The target was a DUF1659 domain-containing protein from Clostridium.

Target sequence: MAATLTDNKLVIRYKVGVNEAGRDIFKQQTLKNINPEVTDEKLVEISDLVAAVLDYSVAAVRKDQSFALSR

Starting nanobody, numbered sequentially along the chain: QVQLQESGGGLVQAGGSLRLSCAASGNSSAILRAGWYRQAPGKEREFVAAIFEYDITNYADSVKGRFTISRDNAKNTVYLQMNSLKPEDTAVYYCASDGKKYWGQGTQVTVSS

Nothing was measured in a lab: the structures and the effect of every substitution were all computed predictions.

The first mutant, F52L+Y54F, changed two aromatic residues in CDR2 of the starting nanobody, which served as the initial template. F52 had rested against I46, L49, V50 and V53 on a target helix, and Y54 against target V38 and K42. The mutant ranked far worse. It could not be placed reliably on the target, so no new contacts could be read. The loss of the ring at 52, the hydroxyl at 54 or both may have been responsible.

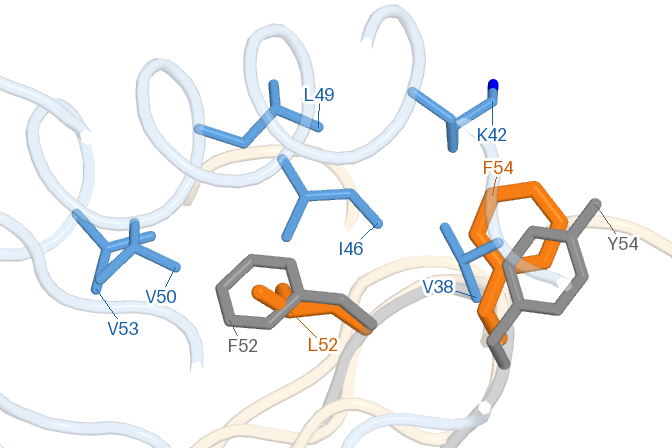
F52L+Y54F overlaid on the template pose near target V38, K42, L49 and V53, with old side chains in gray, new ones in orange and target residues in blue. Here and below, any dashes link polar atoms that lie close in one sampled model; the text follows the consensus of the predictions, so the two can differ.

Y54L changed only the tyrosine that lay against target V38 and K42. It underperformed by a wide margin in silico, and no dependable binding pose emerged. Leucine is hydrophobic but shorter than tyrosine, with neither ring nor hydroxyl, so hydrophobicity alone seemed insufficient at this position.

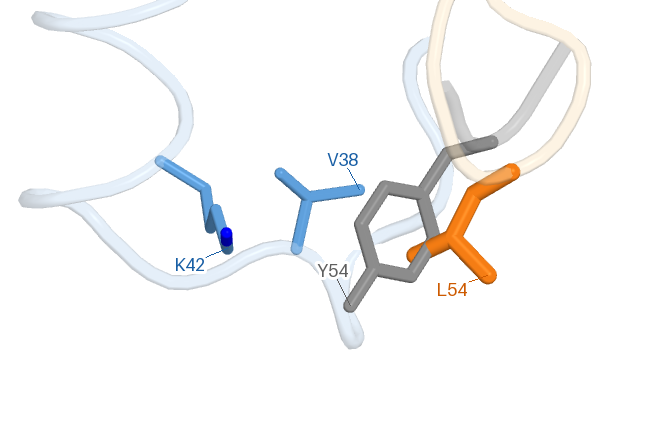
Y54L beside target V38 and K42.

F52M+Y54E put a flexible methionine where F52 had met the target's hydrophobic helix face, and an acid where Y54 had met target V38 and K42. The pair was predicted to destabilize the complex severely. The binder's position became uncertain, leaving no evidence that the glutamate could pair with target K42. Giving up both rings probably cost too much nonpolar contact.

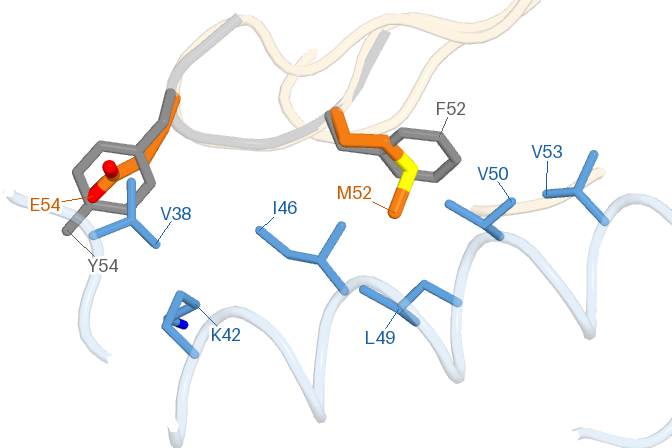
F52M+Y54E overlaid on the template pose, with target V38, K42, I46 and L49.

I31T+N58V combined a substitution at binder I31, a CDR1 residue with no persistent target contact, with one at N58, which had hydrogen-bonded to target Q29 and touched target L31. This mutant outperformed the starting design in silico and became the template. V58 now lay against target V50, and binder E53 and D61 gained salt bridges to target K42 and K27, respectively. Meanwhile Y54 lost its contact with target K42, and binder K100 lost its hydrogen bond to the backbone of target V53. Valine plausibly extended the hydrophobic interface, although neither substitution was tested alone.

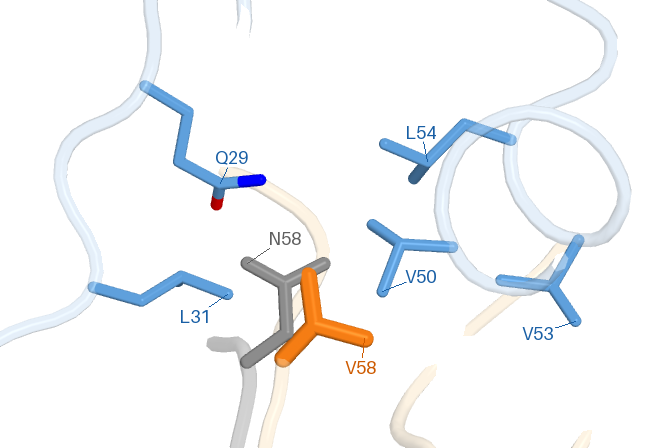
N58V among target Q29, L31, V50 and L54.

I56Y enlarged a CDR2 side chain that had nestled against target I34 and I46. The substitution was expected to hurt badly. The tyrosine kept both partners, reached target L31 and hydrogen-bonded to the backbone of target N35, while target I46 exchanged its contact with F52 for one with Y54. These added contacts did not explain the result, though the bulky ring may have shifted the loop into a poorer fit.

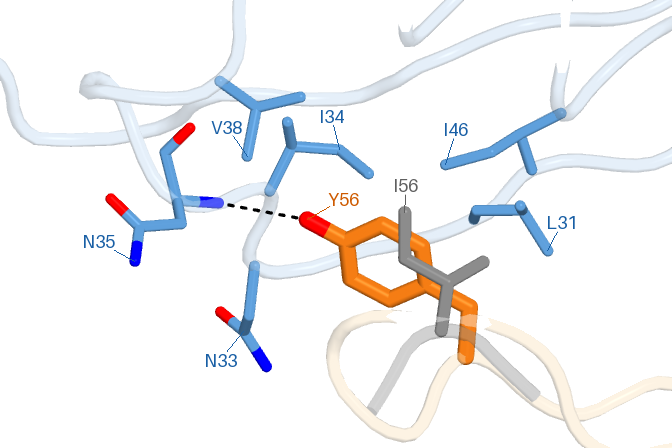
I56Y with target L31, I34, N35 and I46.

R33L+E53D altered two charged residues. R33, in CDR1, had formed a salt bridge with target E45 and touched L49, but also sat near the like charge of target K42, the salt-bridge partner of binder E53. The mutant ranked about level with the template and was not kept. L33 only grazed target L49 and V53, and D53 preserved the salt bridge. Y54 regained target K42, and K100 its backbone hydrogen bond. The arginine thus appeared dispensable, although gains and losses could have cancelled.

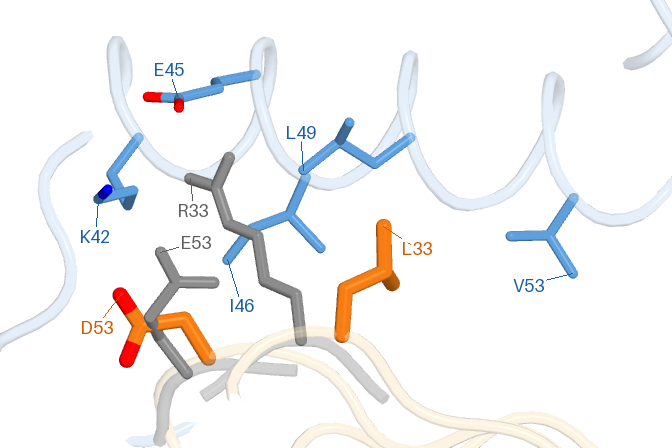
R33L+E53D near target K42, E45, L49 and V53.

F52M+V58G replaced the ring that covered target I46, L49, V50 and V53 and removed the valine side chain that also touched V50. It ranked far below the template, with no trustworthy placement on the target. Both substitutions traded well-defined hydrophobic shape for flexibility, which probably left the helix face poorly covered.

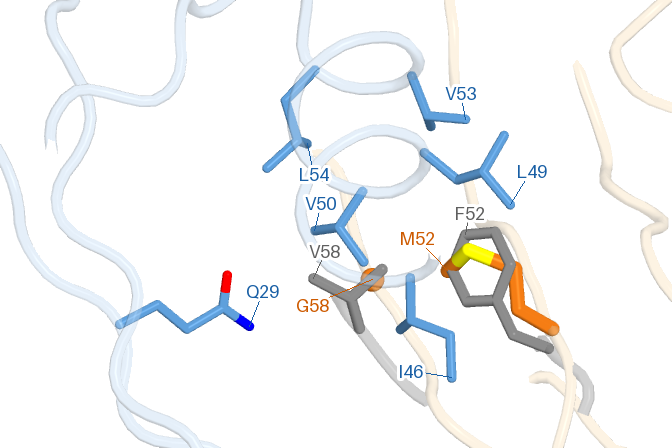
F52M+V58G facing target I46, L49, V50 and V53.

Y54N+I56L changed the tyrosine, which in this template touched target N35 and V38, and the isoleucine next to target I34 and I46. A large destabilization of the complex was predicted. The modelled arrangement was too uncertain to interpret. Small, polar asparagine was probably a poor stand-in for the ring, and the effect of leucine's different branching could not be separated from it.

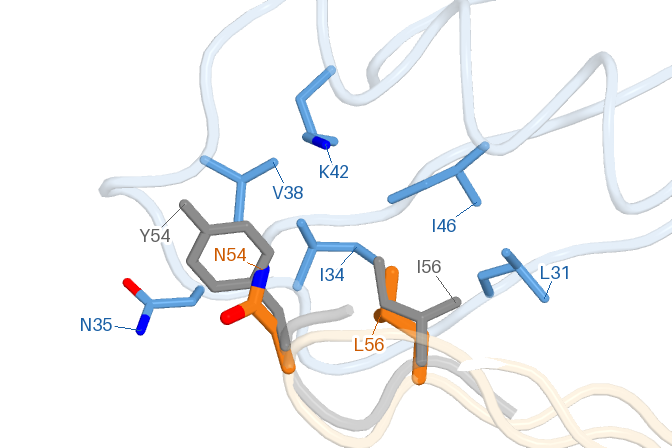
Y54N+I56L with target I34, N35, V38 and I46.

R33I revisited the arginine that paired with target E45, touched L49 and lay close to K42. The substitution was predicted to stabilize the complex, and it joined I31T+N58V in the template. I33 kept the contact with target L49, while the salt bridge disappeared and F52 no longer touched target I46. The likely benefit was removing a positive charge near K42 while retaining firm hydrophobic contact, which the earlier leucine had scarcely made.

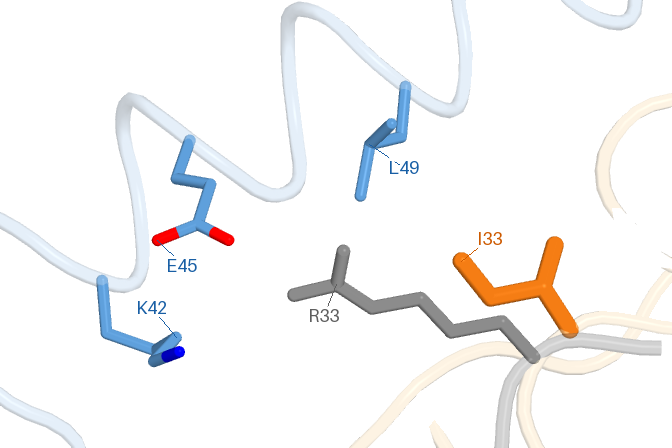
R33I beside target K42, E45 and L49.

E53L removed a CDR2 glutamate that leaned on target K42 and formed a salt bridge with it, while also lying near the like charge of target E45. The mutant underperformed in silico. Leucine made only glancing contact with target I46, which Y54 now touched as well. Pairing with K42 was apparently worth more than relief from E45, consistent with the earlier tolerance of aspartate here.

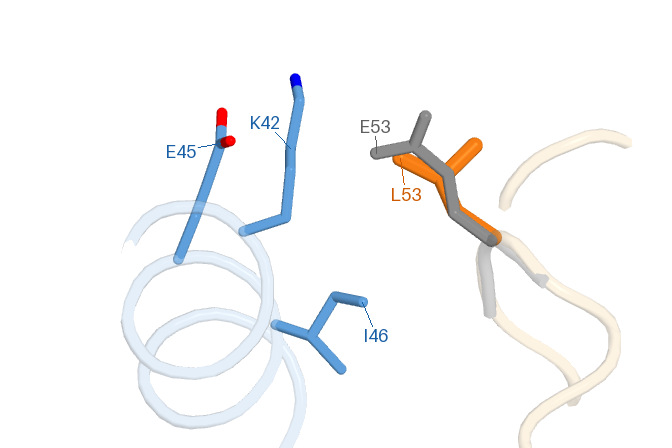
E53L near target K42, E45 and I46.

F52Y+V58T introduced a hydroxyl at each of two positions. F52 had been in contact with target L49, V50 and V53, and V58 with target L31, V50 and L54. The pair ranked much worse and yielded no convincing complex. The shapes changed little, so the cost of burying polar groups against a nonpolar surface was a plausible cause.

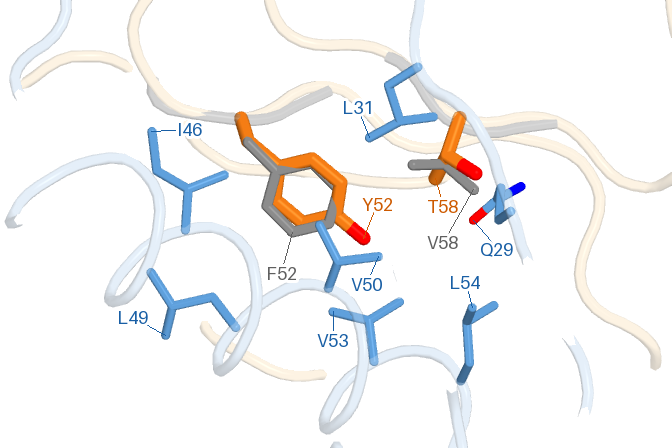
F52Y+V58T overlaid on the template pose, with target L31, L49, V50, V53 and L54.

In Y54F+I56P, the tyrosine against target V38 and K42 lost its hydroxyl, and the isoleucine against target I34 and I46 became proline. Together they were expected to hurt greatly. The prediction did not settle on a binding mode. Proline restricts the backbone and could have distorted CDR2, but Y54F had now appeared in two poorly ranked pairs and could not be assumed harmless.

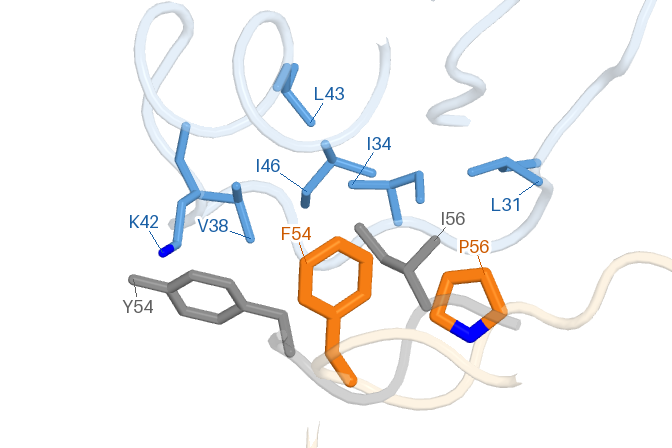
Y54F+I56P among target I34, V38, K42 and I46.

F52Y+Y54T added a hydroxyl to the ring lying on target L49, V50 and V53, and shortened the residue that reached target V38 and K42. This mutant underperformed heavily in silico, and its contacts could not be assigned with confidence. Threonine probably lacked the reach needed at 54, while tyrosine may have been too polar or too long at 52.

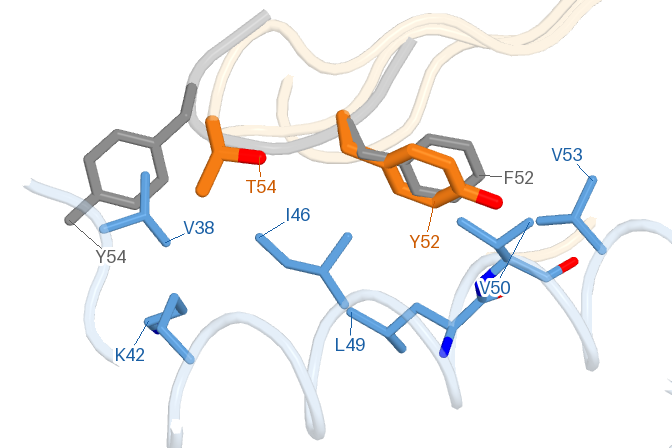
F52Y+Y54T overlaid on the template pose near target V38, K42, L49 and V50.

F52W+Y54D placed a larger ring at the contact with target L49, V50 and V53, and a short acid at the contact with V38 and K42. The ranking was far worse than the template's, again without a reliable pose. Tryptophan may have crowded the helix, but since replacing Y54 alone had already been very costly, the pair said little about tryptophan itself.

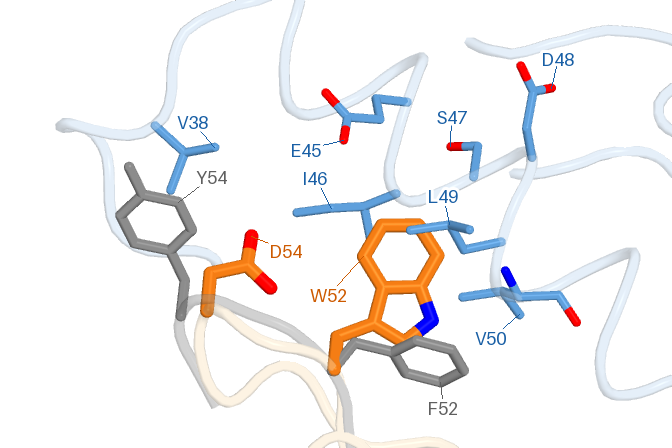
F52W+Y54D overlaid on the template pose, with target V38, E45, I46, L49 and V50.

F52L, this time alone, swapped the ring spanning target L49, V50 and V53 for a smaller aliphatic side chain. It was predicted to destabilize the complex strongly. Of those three partners, leucine retained only L49. V58 also lost target L31, and E53 no longer sat near target E45. The broad phenyl ring seemed necessary to bridge neighboring turns of the helix.

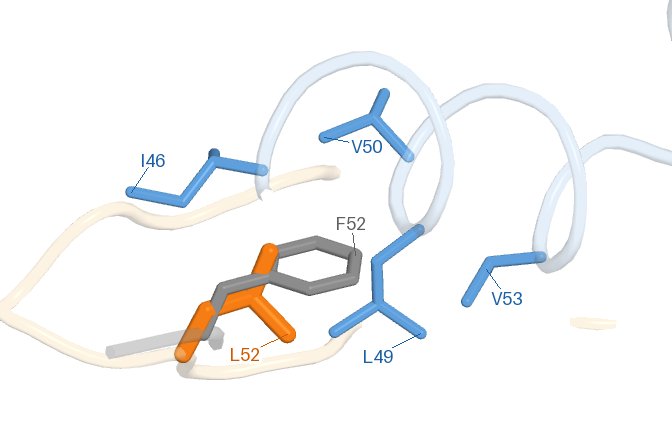
F52L against target I46, L49, V50 and V53.

F52D+I56V put a charge in place of the ring on target L49, V50 and V53, and trimmed a carbon from the residue touching target I34 and I46. In silico it underperformed drastically, and no credible docked arrangement was found. A carboxylate on a hydrophobic patch was the more obvious liability, though the shorter valine could also have contributed.

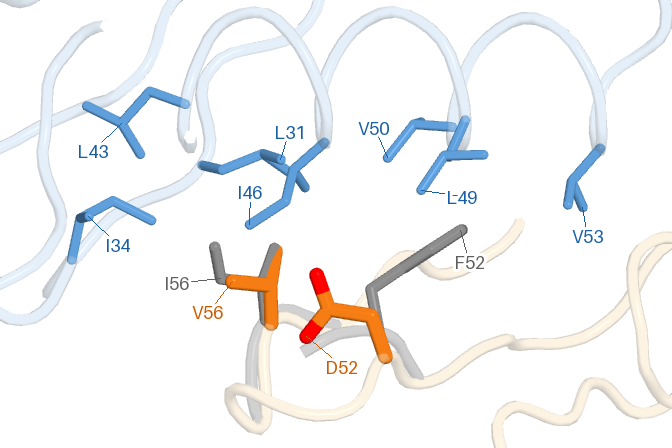
F52D+I56V overlaid on the template pose near target I34, I46, L49, V50 and V53.

Y54R+I56L brought arginine to the site beside target V38 and K42, and leucine to the site beside target I34 and I46. The combination was expected to do substantial harm. Where the binder would sit remained unresolved. Arginine may have been repelled by K42 as well as failing to replace the ring, and I56L once more could not be judged separately.

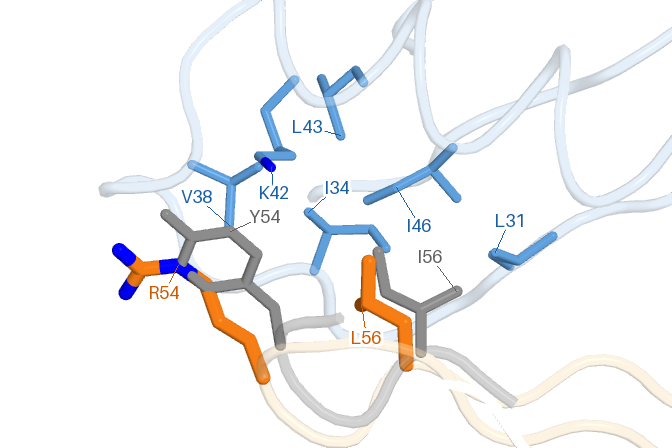
Y54R+I56L with target I34, V38, K42 and I46.

L32K+G99V changed one residue in CDR1 and one in CDR3, neither of which had made lasting contact with the target. The mutant ranked better and became the template. K32 likewise made no consistent contact, but V99 now rested on target A52 and V53. The valine probably extended the hydrophobic interface along the helix, although an indirect contribution from L32K could not be excluded.

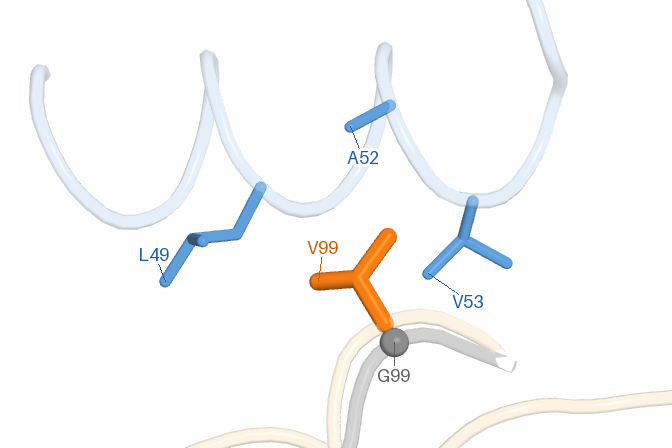
G99V beside target L49, A52 and V53.

I33G+I56T removed the side chain touching target L49 and put a smaller, polar one at the contact with target I34 and I46. It ranked far worse and was set aside. G33 had no stable contact with the target, and T56 held on to I46 but lost I34. Thinner hydrophobic packing at either site, or both, was the likely cause.

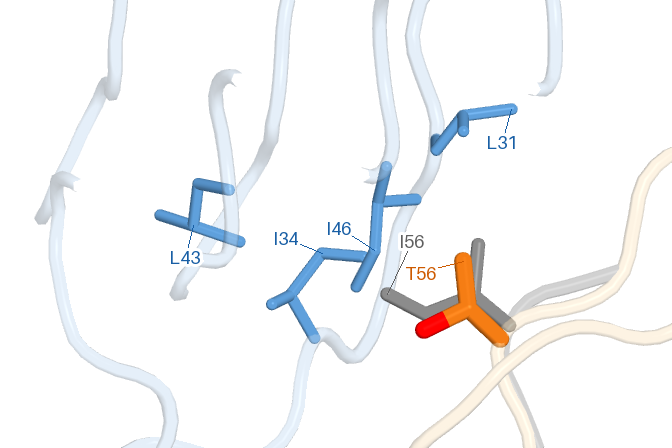
I56T among target L31, I34, L43 and I46.

The best design overall carried I31T+L32K+R33I+N58V+G99V. It far outperformed the starting nanobody in silico, and its interface was predicted with confidence.

Final sequence: QVQLQESGGGLVQAGGSLRLSCAASGNSSATKIAGWYRQAPGKEREFVAAIFEYDITVYADSVKGRFTISRDNAKNTVYLQMNSLKPEDTAVYYCASDVKKYWGQGTQVTVSS

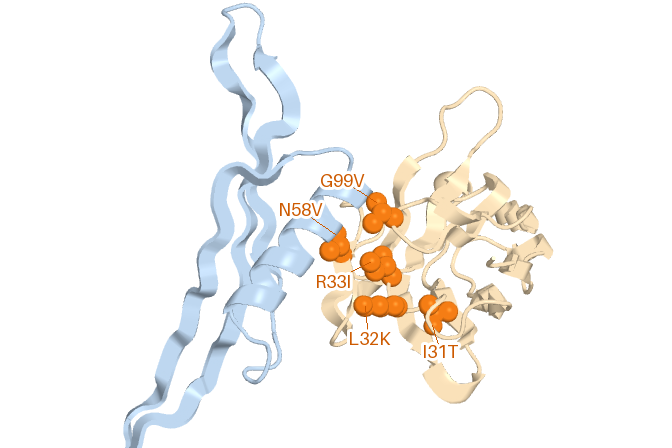
The final complex, with the target in pale blue, the binder in pale orange and the side chains that differ from the start as orange spheres.

Overall, the predictions favored a binder that covered the target's hydrophobic helix face, from I46 to L54, with closely fitting nonpolar side chains. CDR2 carried the core: phenylalanine at 52 on target L49, V50 and V53, tyrosine at 54 on target V38 and K42, and isoleucine at 56 on target I34 and I46. Every mutant that altered any of these three ranked far worse, including a single substitution at each. Around them, the predictions favored β-branched hydrophobic residues: isoleucine at 33 on target L49, valine at 58 on target L31 and V50, and valine at 99 on target A52 and V53, though each valine arrived with a second substitution.

An acid at binder position 53 was preferred for pairing with target K42. Two binder residues that were never varied completed the modelled interface: framework F47 on target V53 and L54, and K100, which hydrogen-bonded to the backbone of target V53 and formed a salt bridge with target D55. The predictions argued against losing the ring at 52 or 54, a bulky aromatic at 56, arginine at 33 near target K42, and polar residues or glycine at the nonpolar contacts.